The target is a surface antigen from Oxalobacteraceae.

Target sequence: MYKKSLKIISAAAVLLLAASSVQAANMRFLDATPITYLKKKDHADLHKAAAAVLDDKKDGESANWTNEGLGNSVRINAEISVANTTNDNATTCRSLTVVLHAKGQDQTLTLPLCKKAAGAWAIEKK

Starting minibinder sequence: SDEEVEEMRRKLISFISYVISILRGGGAEVNIDPITRALLIIALTKIKERIQNAEMSREELREEKQKIKDLLENSGSPFLPKLASILEKID

Computed backbone of the complex, before any changes:
Amino acid sequence: MYKKSLKIISAAAVLLLAASSVQAANMRFLDATPITYLKKKDHADLHKAAAAVLDDKKDGESANWTNEGLGNSVRINAEISVANTTNDNATTCRSLTVVLHAKGQDQTLTLPLCKKAAGAWAIEKK
Amino acid sequence: SDEEVEEMRRKLISFISYVISILRGGGAEVNIDPITRALLIIALTKIKERIQNAEMSREELREEKQKIKDLLENSGSPFLPKLASILEKID
Repeated sequence: MYKKSLKIISAAAVLLLAASSVQAANMRFLDATPITYLKKKDHADLHKAAAAVLDDKKDGESANWTNEGLGNSVRINAEISVANTTNDNATTCRSLTVVLHAKGQDQTLTLPLCKKAAGAWAIEKK
Repeated sequence: SDEEVEEMRRKLISFISYVISILRGGGAEVNIDPITRALLIIALTKIKERIQNAEMSREELREEKQKIKDLLENSGSPFLPKLASILEKID
């Protein structure tokens, strides 16, 4: 019964090796979830940070963001960067990259965004 | 059954495509900022691609369904959470 727990522990060592394989399969759920933890206030604050990066940073520069203090029990961090800036007929386009970190997971999202003159940044079609 | 899982998969793909079309159309009722709208489109596209390109059990599809639900409910849109009732019927 529990005396055979020592032999179960030896089988558990084998299960830990198999769990390494299962753990690798189970890690699939980690690839896609950080953005799902953002709540309403987090989205609004991240938007402000991203707009500031789009307006103020040079290609290759970045800024860090956190949802600390916004009331979400899940701590979320992001690195926001820009690249590939083009200017054409009063239209500026940039690639915005947001790397989200939450619950030990990373998620990279790259957005092609354009802004006309006095307009807001919006996703470029295609 | 395999037929039921495939039907759930098709319904999820169709639902995601519908939400993406709403986000791209920019209807006033969605009422979220353009950057958040863009992030949601990309996140939903990634979920759609995963469902399209991977063999998934019903449980795995339910996990993807929950991710979609969380995106809708936490978006800040007054409209997108209302679509969660349609999503809940997909099982």

All structures and binding effects described here are computed predictions, not measurements.

Problem: The starting design is the first reference, meaning the best design so far. Binder D33 hydrogen-bonds to and rests against target H47, while binder L39, on helix 2, packs against target L109 and L111. Explain briefly how D33T with L39I changes predicted binding.

Solution: The pair erodes predicted binding, and no reliable bound pose emerges. Threonine may miss the hydrogen bond, or isoleucine may fit the target leucines poorly, but this candidate cannot separate the two. Neither is kept.

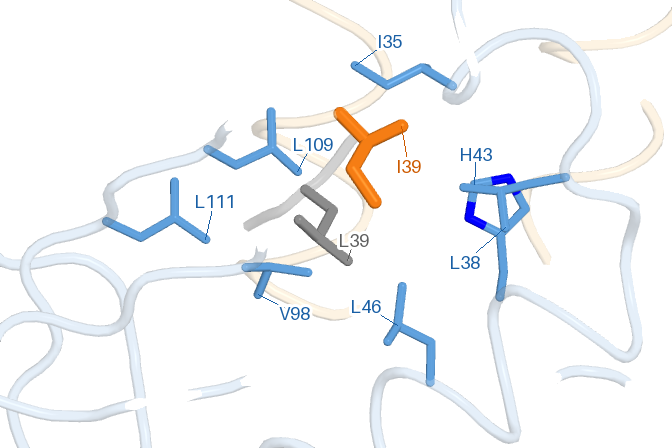
Binder L39I near target I35, L46, V98, L109 and L111, with the old side chain gray, the new one orange and target residues blue. Dashes in these pictures mark polar contacts in a single prediction; the text counts only contacts that most of the models share.

Problem: Binder M56 lies in a loop and has no lasting contact with the target. Hypothetically, would M56L make binding worse or better?

Solution: Neither, according to the prediction. Leucine also makes no lasting contact, so this hydrophobic exchange probably matters little to the interface. The reference stays.

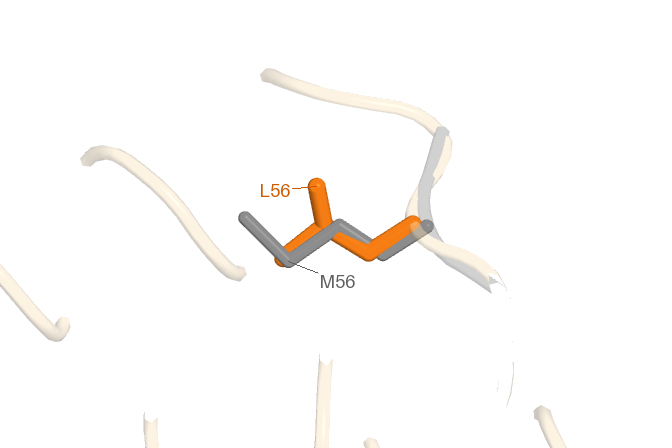
Binder M56L, with the old binder overlaid on the new pose and no target residue near enough to draw.

Problem: Binder D70, on helix 3, only grazes target T36. Does D70G leave binding intact?

Solution: No, it impairs predicted binding, leaves the pose uncertain and is dropped. So faint a contact hardly explains the loss; glycine's flexibility may instead destabilize the helix.

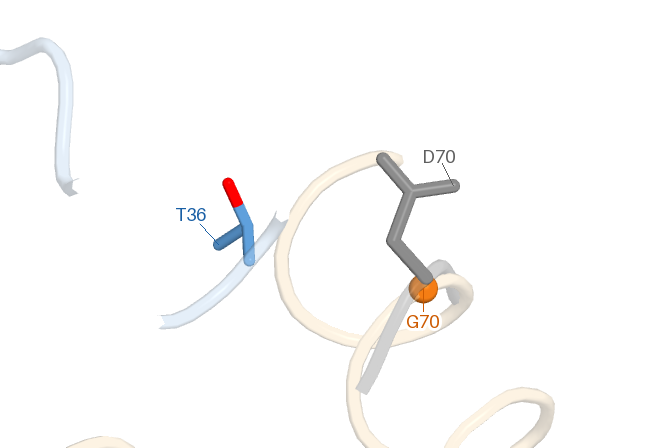
Binder D70G beside target T36.

Problem: Binder I35, on helix 2, lies against target H47, A50 and A51. Binder L71, on helix 3, covers target I35 and T36. Could I35H with L71S boost affinity?

Solution: No, predicted binding falls sharply, with no dependable pose. Both substitutions put polar groups where hydrophobic side chains meet the target, a plausible cause, though their shares are unknown. Both are discarded.

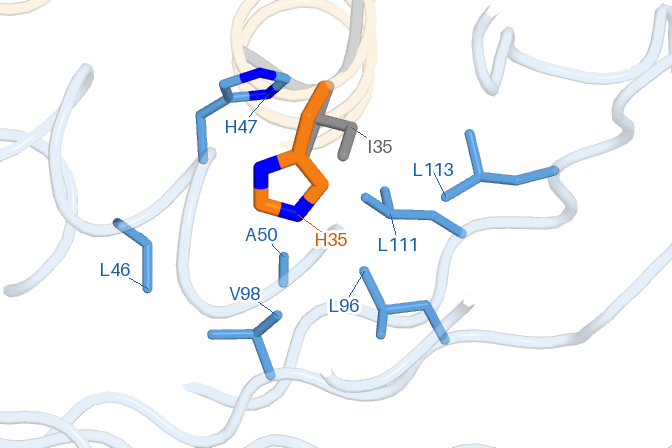
Binder I35H overlaid on the earlier pose, among target L46, H47, A50, V98 and L111.

Problem: Binder A54 is a loop residue with no persistent target contact. Does the A54L candidate show enhanced affinity over the reference?

Solution: No, predicted affinity is comparable. The larger side chain finds no steady partner, so its extra hydrophobic surface apparently goes unused. Alanine stays.

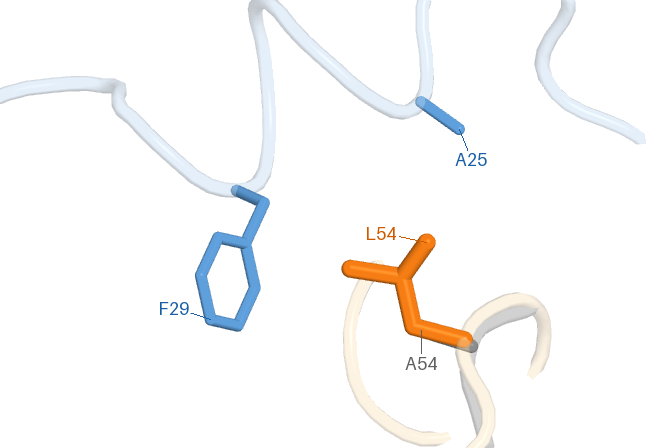
Binder A54L near target A25 and F29, with the old binder overlaid on the new pose.

Problem: Binder I35 contacts target H47, A50 and A51, and binder K67, on helix 3, leans on target T36. Explain briefly how I35V with K67A changes binding.

Solution: The pair erodes predicted binding, and the binder cannot be placed with confidence. Both side chains become shorter, which may loosen the packing of either helix. The reference is unchanged.

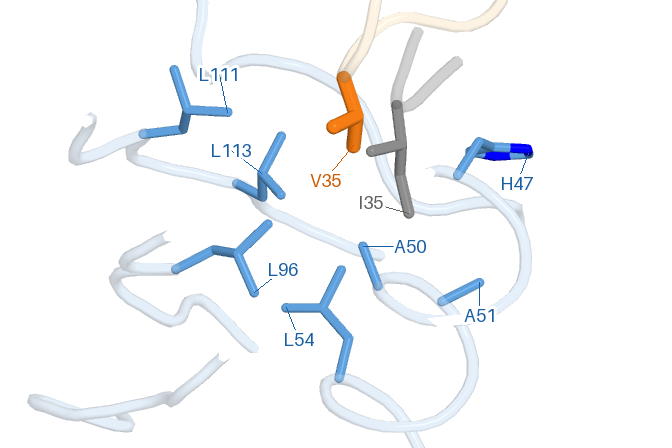
Binder I35V near target H47, A50, A51 and L111.

Problem: Binder N74, on helix 3, rests against target K39, and its backbone hydrogen-bonds to that of target K40. Hypothetically, would N74T make binding worse or better?

Solution: Much worse in the prediction, with no settled pose, so asparagine stays. Even a backbone hydrogen bond can depend on the side chain: asparagine may support a local shape and fit that a shorter, hydroxyl-bearing residue cannot reproduce.

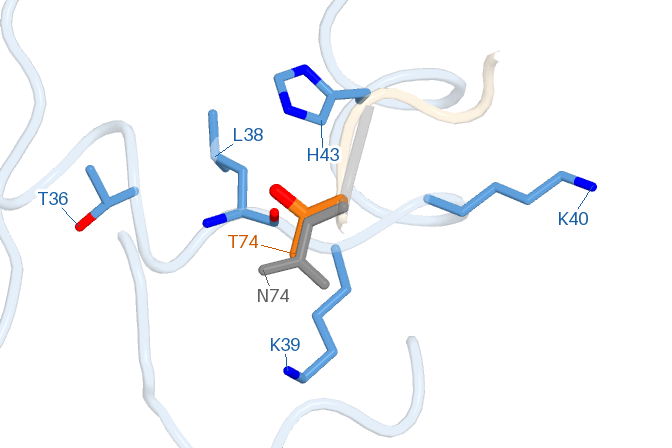
Binder N74T overlaid on the earlier pose, near target K39, K40 and H43.

Problem: Binder L39 reaches from helix 2 to the target strand residues L109 and L111. Does L39V leave binding intact?

Solution: No, it severely impairs predicted binding and yields no trustworthy pose. Valine, like the isoleucine tried earlier, branches next to the backbone, and it is also shorter. This hydrophobic patch probably needs leucine's shape and reach, and leucine is retained.

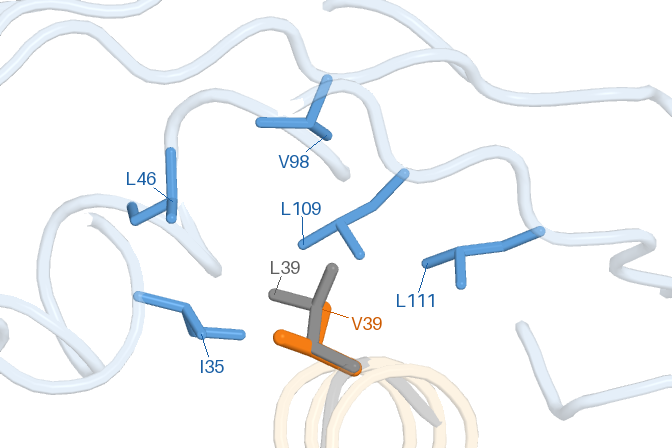
Binder L39V overlaid on the earlier pose, near target I35, L46, V98, L109 and L111.

Problem: Binder E60, on helix 3, just brushes target R28. Could E60M boost affinity?

Solution: No, binding is predicted to stay level. Methionine makes no steady contact, and binder E63 now lies near the similarly negative target D31. The glutamate's brush with arginine seems to contribute little. The substitution is not carried forward.

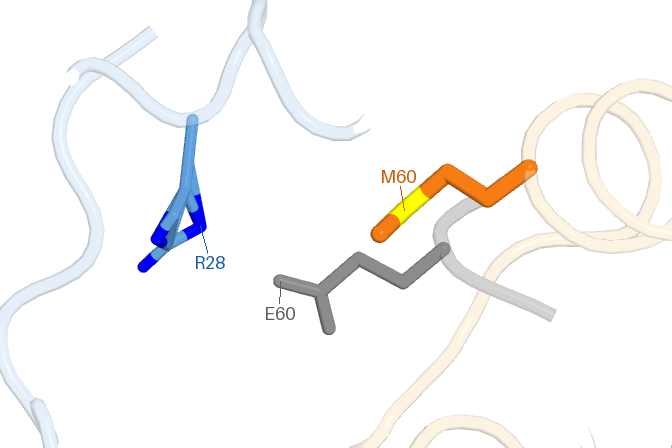
Binder E60M beside target R28.

Problem: Binder R50, on helix 2, has no stable contact with the target. Does the R50K candidate show enhanced affinity over the reference?

Solution: Yes, predicted affinity is enhanced. Binder K50 forms a salt bridge with target D31. Since arginine and lysine are both positive, the gain probably reflects how lysine positions its charge. R50K becomes part of the reference.

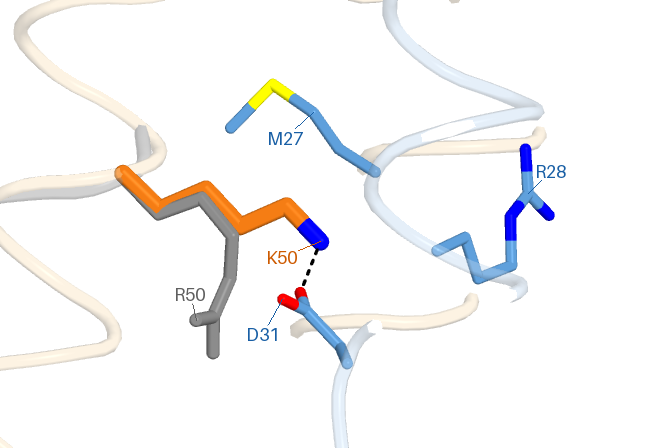
Binder R50K near target M27, R28 and D31, with the old binder overlaid on the new pose.

Problem: Binder L71 sits against the target helix residues I35 and T36. Explain briefly how L71T changes binding.

Solution: It greatly erodes predicted binding, leaving no clear pose. Threonine is shorter and more polar, and likely cannot cover the nonpolar surface that leucine buries. That would also fit the earlier candidate with serine here. Leucine stays.

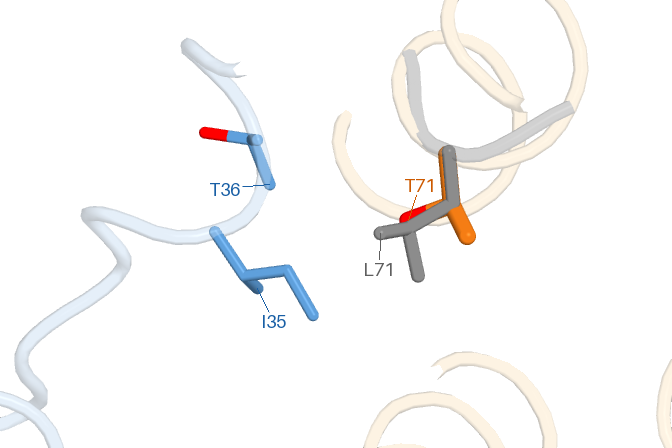
Binder L71T overlaid on the earlier pose, beside target I35 and T36.

Problem: Binder I35 meets target H47, A50 and A51, while binder E60 now skims target A24. Hypothetically, would I35L with E60Q make binding worse or better?

Solution: Much better, by prediction, and both join R50K in the reference. The pose shifts, and binder L35 nestles among target L46, V98, L109 and L111, while binder Q60 has no steady contact. Binder P34 trades target A122 for L113 and I123, and binder I42 gains target I35. Binder A38 loses target I123, and binder L39 loses target L111.

Leucine branches farther from the backbone than isoleucine, which may let it enter this hydrophobic pocket between helix and strands. The contacts point toward I35L, but the paired change does not isolate it.

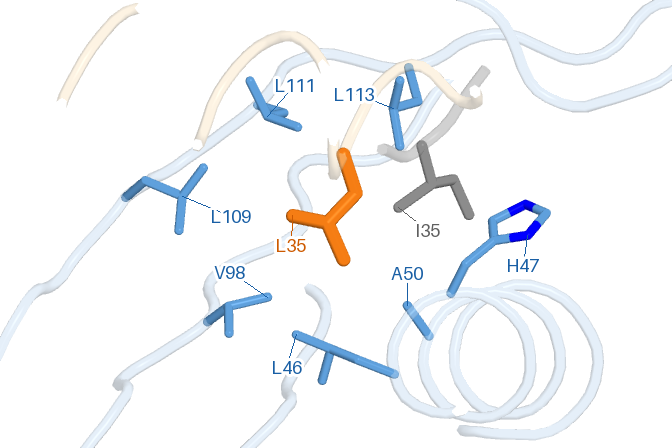
Binder I35L among target L46, H47, A50, V98, L109, L111 and L113.

Problem: In this reference, binder K46, on helix 2, lies against target T33, and binder A54 grazes target M27. Does K46E with A54Y leave binding intact?

Solution: No, predicted binding is badly impaired and the pose is unresolved. Reversing the charge may be unfavorable in the region of target D31, or tyrosine may crowd target M27. Either could be responsible, and neither is kept.

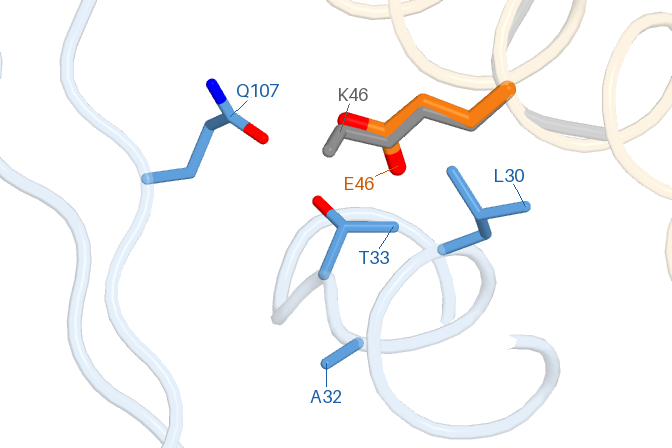
Binder K46E overlaid on the earlier pose, near target L30, A32, T33 and Q107.

Problem: Binder K67 now lacks a steady contact, while binder L71 still rests on target T36. Could K67R with L71E boost affinity?

Solution: No, the pair is expected to reduce binding greatly, and it gives no reliable pose. Placing a charge in a nonpolar contact is the likelier cause, given the result of L71T alone, though arginine may contribute. The reference stands.

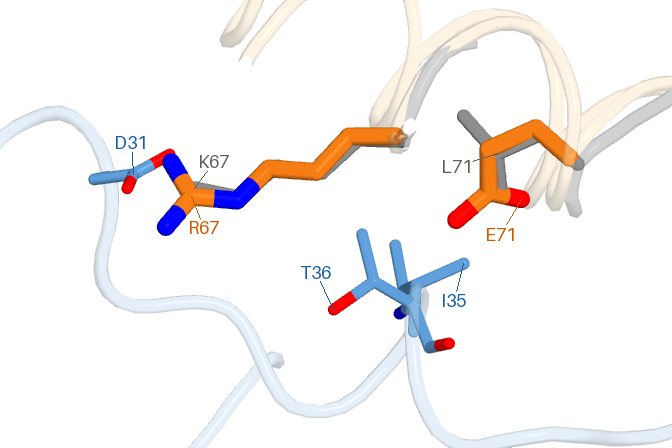
Binder L71E and K67R overlaid on the earlier pose, near target D31, I35 and T36.

Problem: Neither binder E63 nor binder K67, both on helix 3, touches the target consistently. Does the candidate with E63K and K67H show enhanced affinity over the reference?

Solution: No, computed affinity is comparable. Binder K63 brushes target L30, and binder H67 settles against target A32. Binder K50 gains packing against target F29 and hydrogen bonds to the backbones of target F29 and D31. These added contacts bring no clear gain, for reasons they do not reveal, and the pair is not adopted.

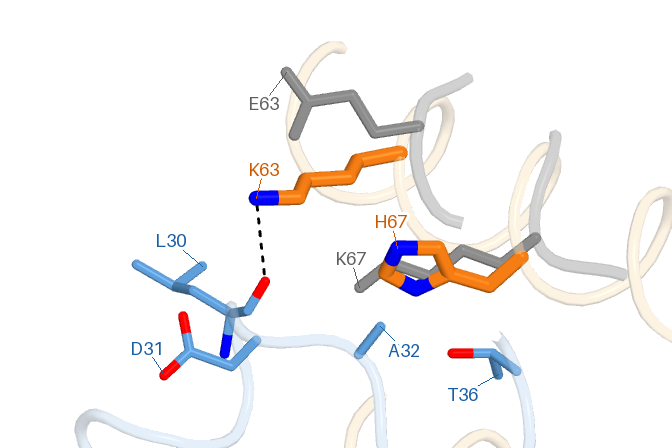
Binder K67H and E63K near target L30, D31, A32 and T36.

Problem: Binder A38, on helix 2, presses against target L111, and binder S75, on helix 3, lightly touches target H43. Explain briefly how A38K with S75Q changes binding.

Solution: The pair strongly erodes predicted binding, and no convincing pose remains. A long, charged lysine probably fits poorly where alanine meets a hydrophobic strand, although the larger glutamine could also interfere. Both are dropped.

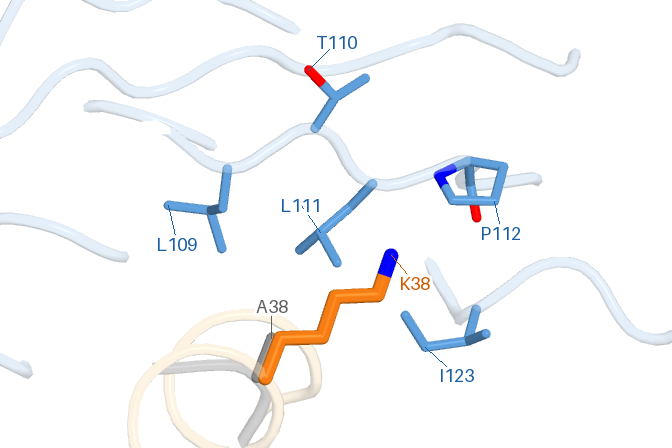
Binder A38K overlaid on the earlier pose, near target L109, T110, L111, P112 and I123.

Problem: Binder E63 has no regular partner on the target. Hypothetically, would E63K alone make binding worse or better?

Solution: Neither better nor worse, as modelled. Lysine finds no regular partner either, suggesting that the charge here matters little. The reference keeps glutamate.

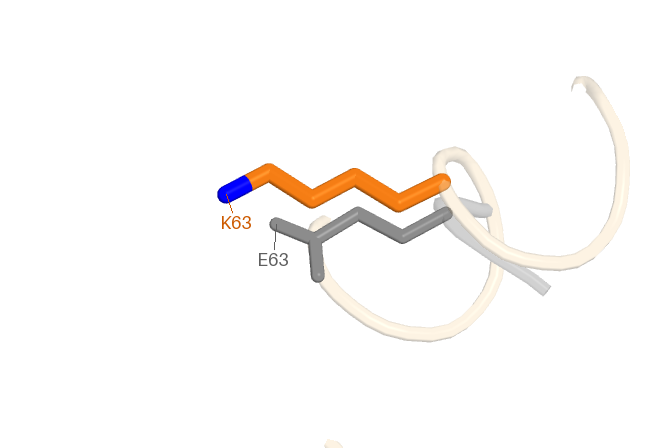
Binder E63K, with no target residue close enough to draw.

Problem: Binder A54 makes glancing contact with target M27, and binder N74 lies against target K39. Does A54S with N74S leave binding intact?

Solution: No, it heavily impairs predicted binding and leaves the binder's placement in doubt. The result echoes N74T, so serine may likewise fail to reproduce asparagine's fit. A contribution from A54S cannot be excluded, and neither is retained.

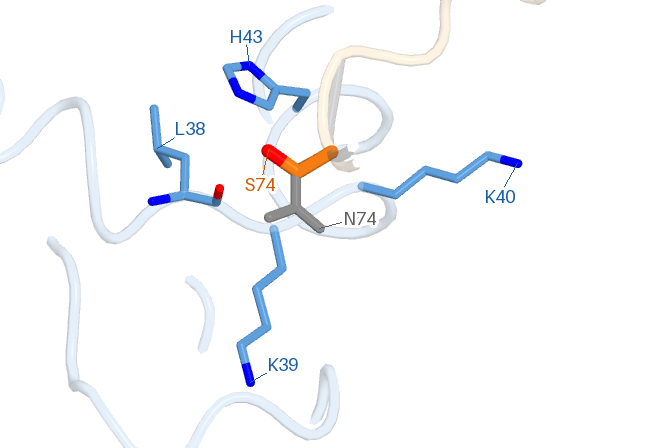
Binder N74S overlaid on the earlier pose, near target L38, K39, K40 and H43.

Problem: Binder L35 sits among target L46, V98, L109 and L111, while binder K67 has no lasting contact. Does the candidate with L35I and K67G show enhanced affinity over the reference?

Solution: No, predicted affinity is greatly diminished, and the reference stays. The pose shifts, with binder I35 against target H47, A50, A51 and W121, and binder G67 just reaching target T36. Binder P34 gives up target L113 and I123 for A122, and binder I42 loses target I35. Binder A38 and L39 regain target I123 and L111, respectively.

This return toward the starting contacts supports the idea that binder residue 35 sets the pose, although glycine may also weaken helix 3.

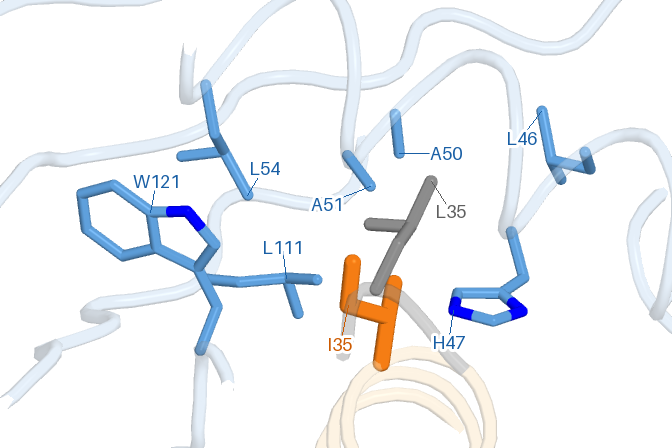
Binder L35I near target L46, H47, A50, A51, L111 and W121.

The best design overall carries I35L, R50K and E60Q. It is predicted to bind far better than the starting design, and its interface is modelled with confidence.

Final sequence: SDEEVEEMRRKLISFISYVISILRGGGAEVNIDPLTRALLIIALTKIKEKIQNAEMSREQLREEKQKIKDLLENSGSPFLPKLASILEKID

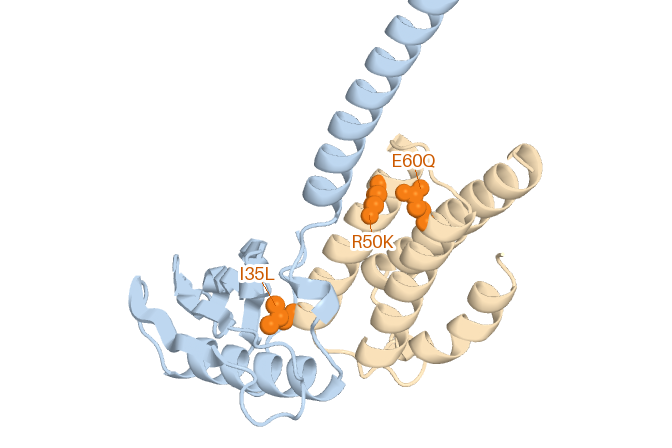
The whole final complex, with the target pale blue, the binder pale orange and side chains that differ from the start shown as orange spheres.

The predictions favor a binder whose helix 2 fits closely into the target's hydrophobic surface. At its center is leucine at binder position 35, against target L46, V98, L109 and L111. Binder P34 covers target L113 and I123, the small binder A38 meets target L111, and binder L39 and I42 span target I35 and L109. Binder D33, T36 and A43 add contacts with target H47, H43 and I35, respectively. Of these supporting positions, only 39 is tested alone, and it favors leucine.

On binder helix 3, the predictions favor leucine at 71, against target T36, and asparagine at 74, against target K39. Lysine is preferred to arginine at binder position 50. It forms a salt bridge with target D31 when introduced, although in the final pose it lies against target M27, as does binder M56. Binder K46, against target T33, also seems worth keeping, on the evidence of a paired substitution. Binder positions 56, 60 and 63 tolerate the changes tried, and E60Q has no demonstrated benefit of its own.

The predictions argue against side chains that branch next to the backbone at binder positions 35 and 39, polar residues at 35 and 71, a long charged residue at 38, threonine or serine at 74, and glycine in helix 3. Several of these cautions rest on paired substitutions, but together they suggest that this target needs hydrophobic side chains of a particular shape, so that even leucine and isoleucine are not interchangeable.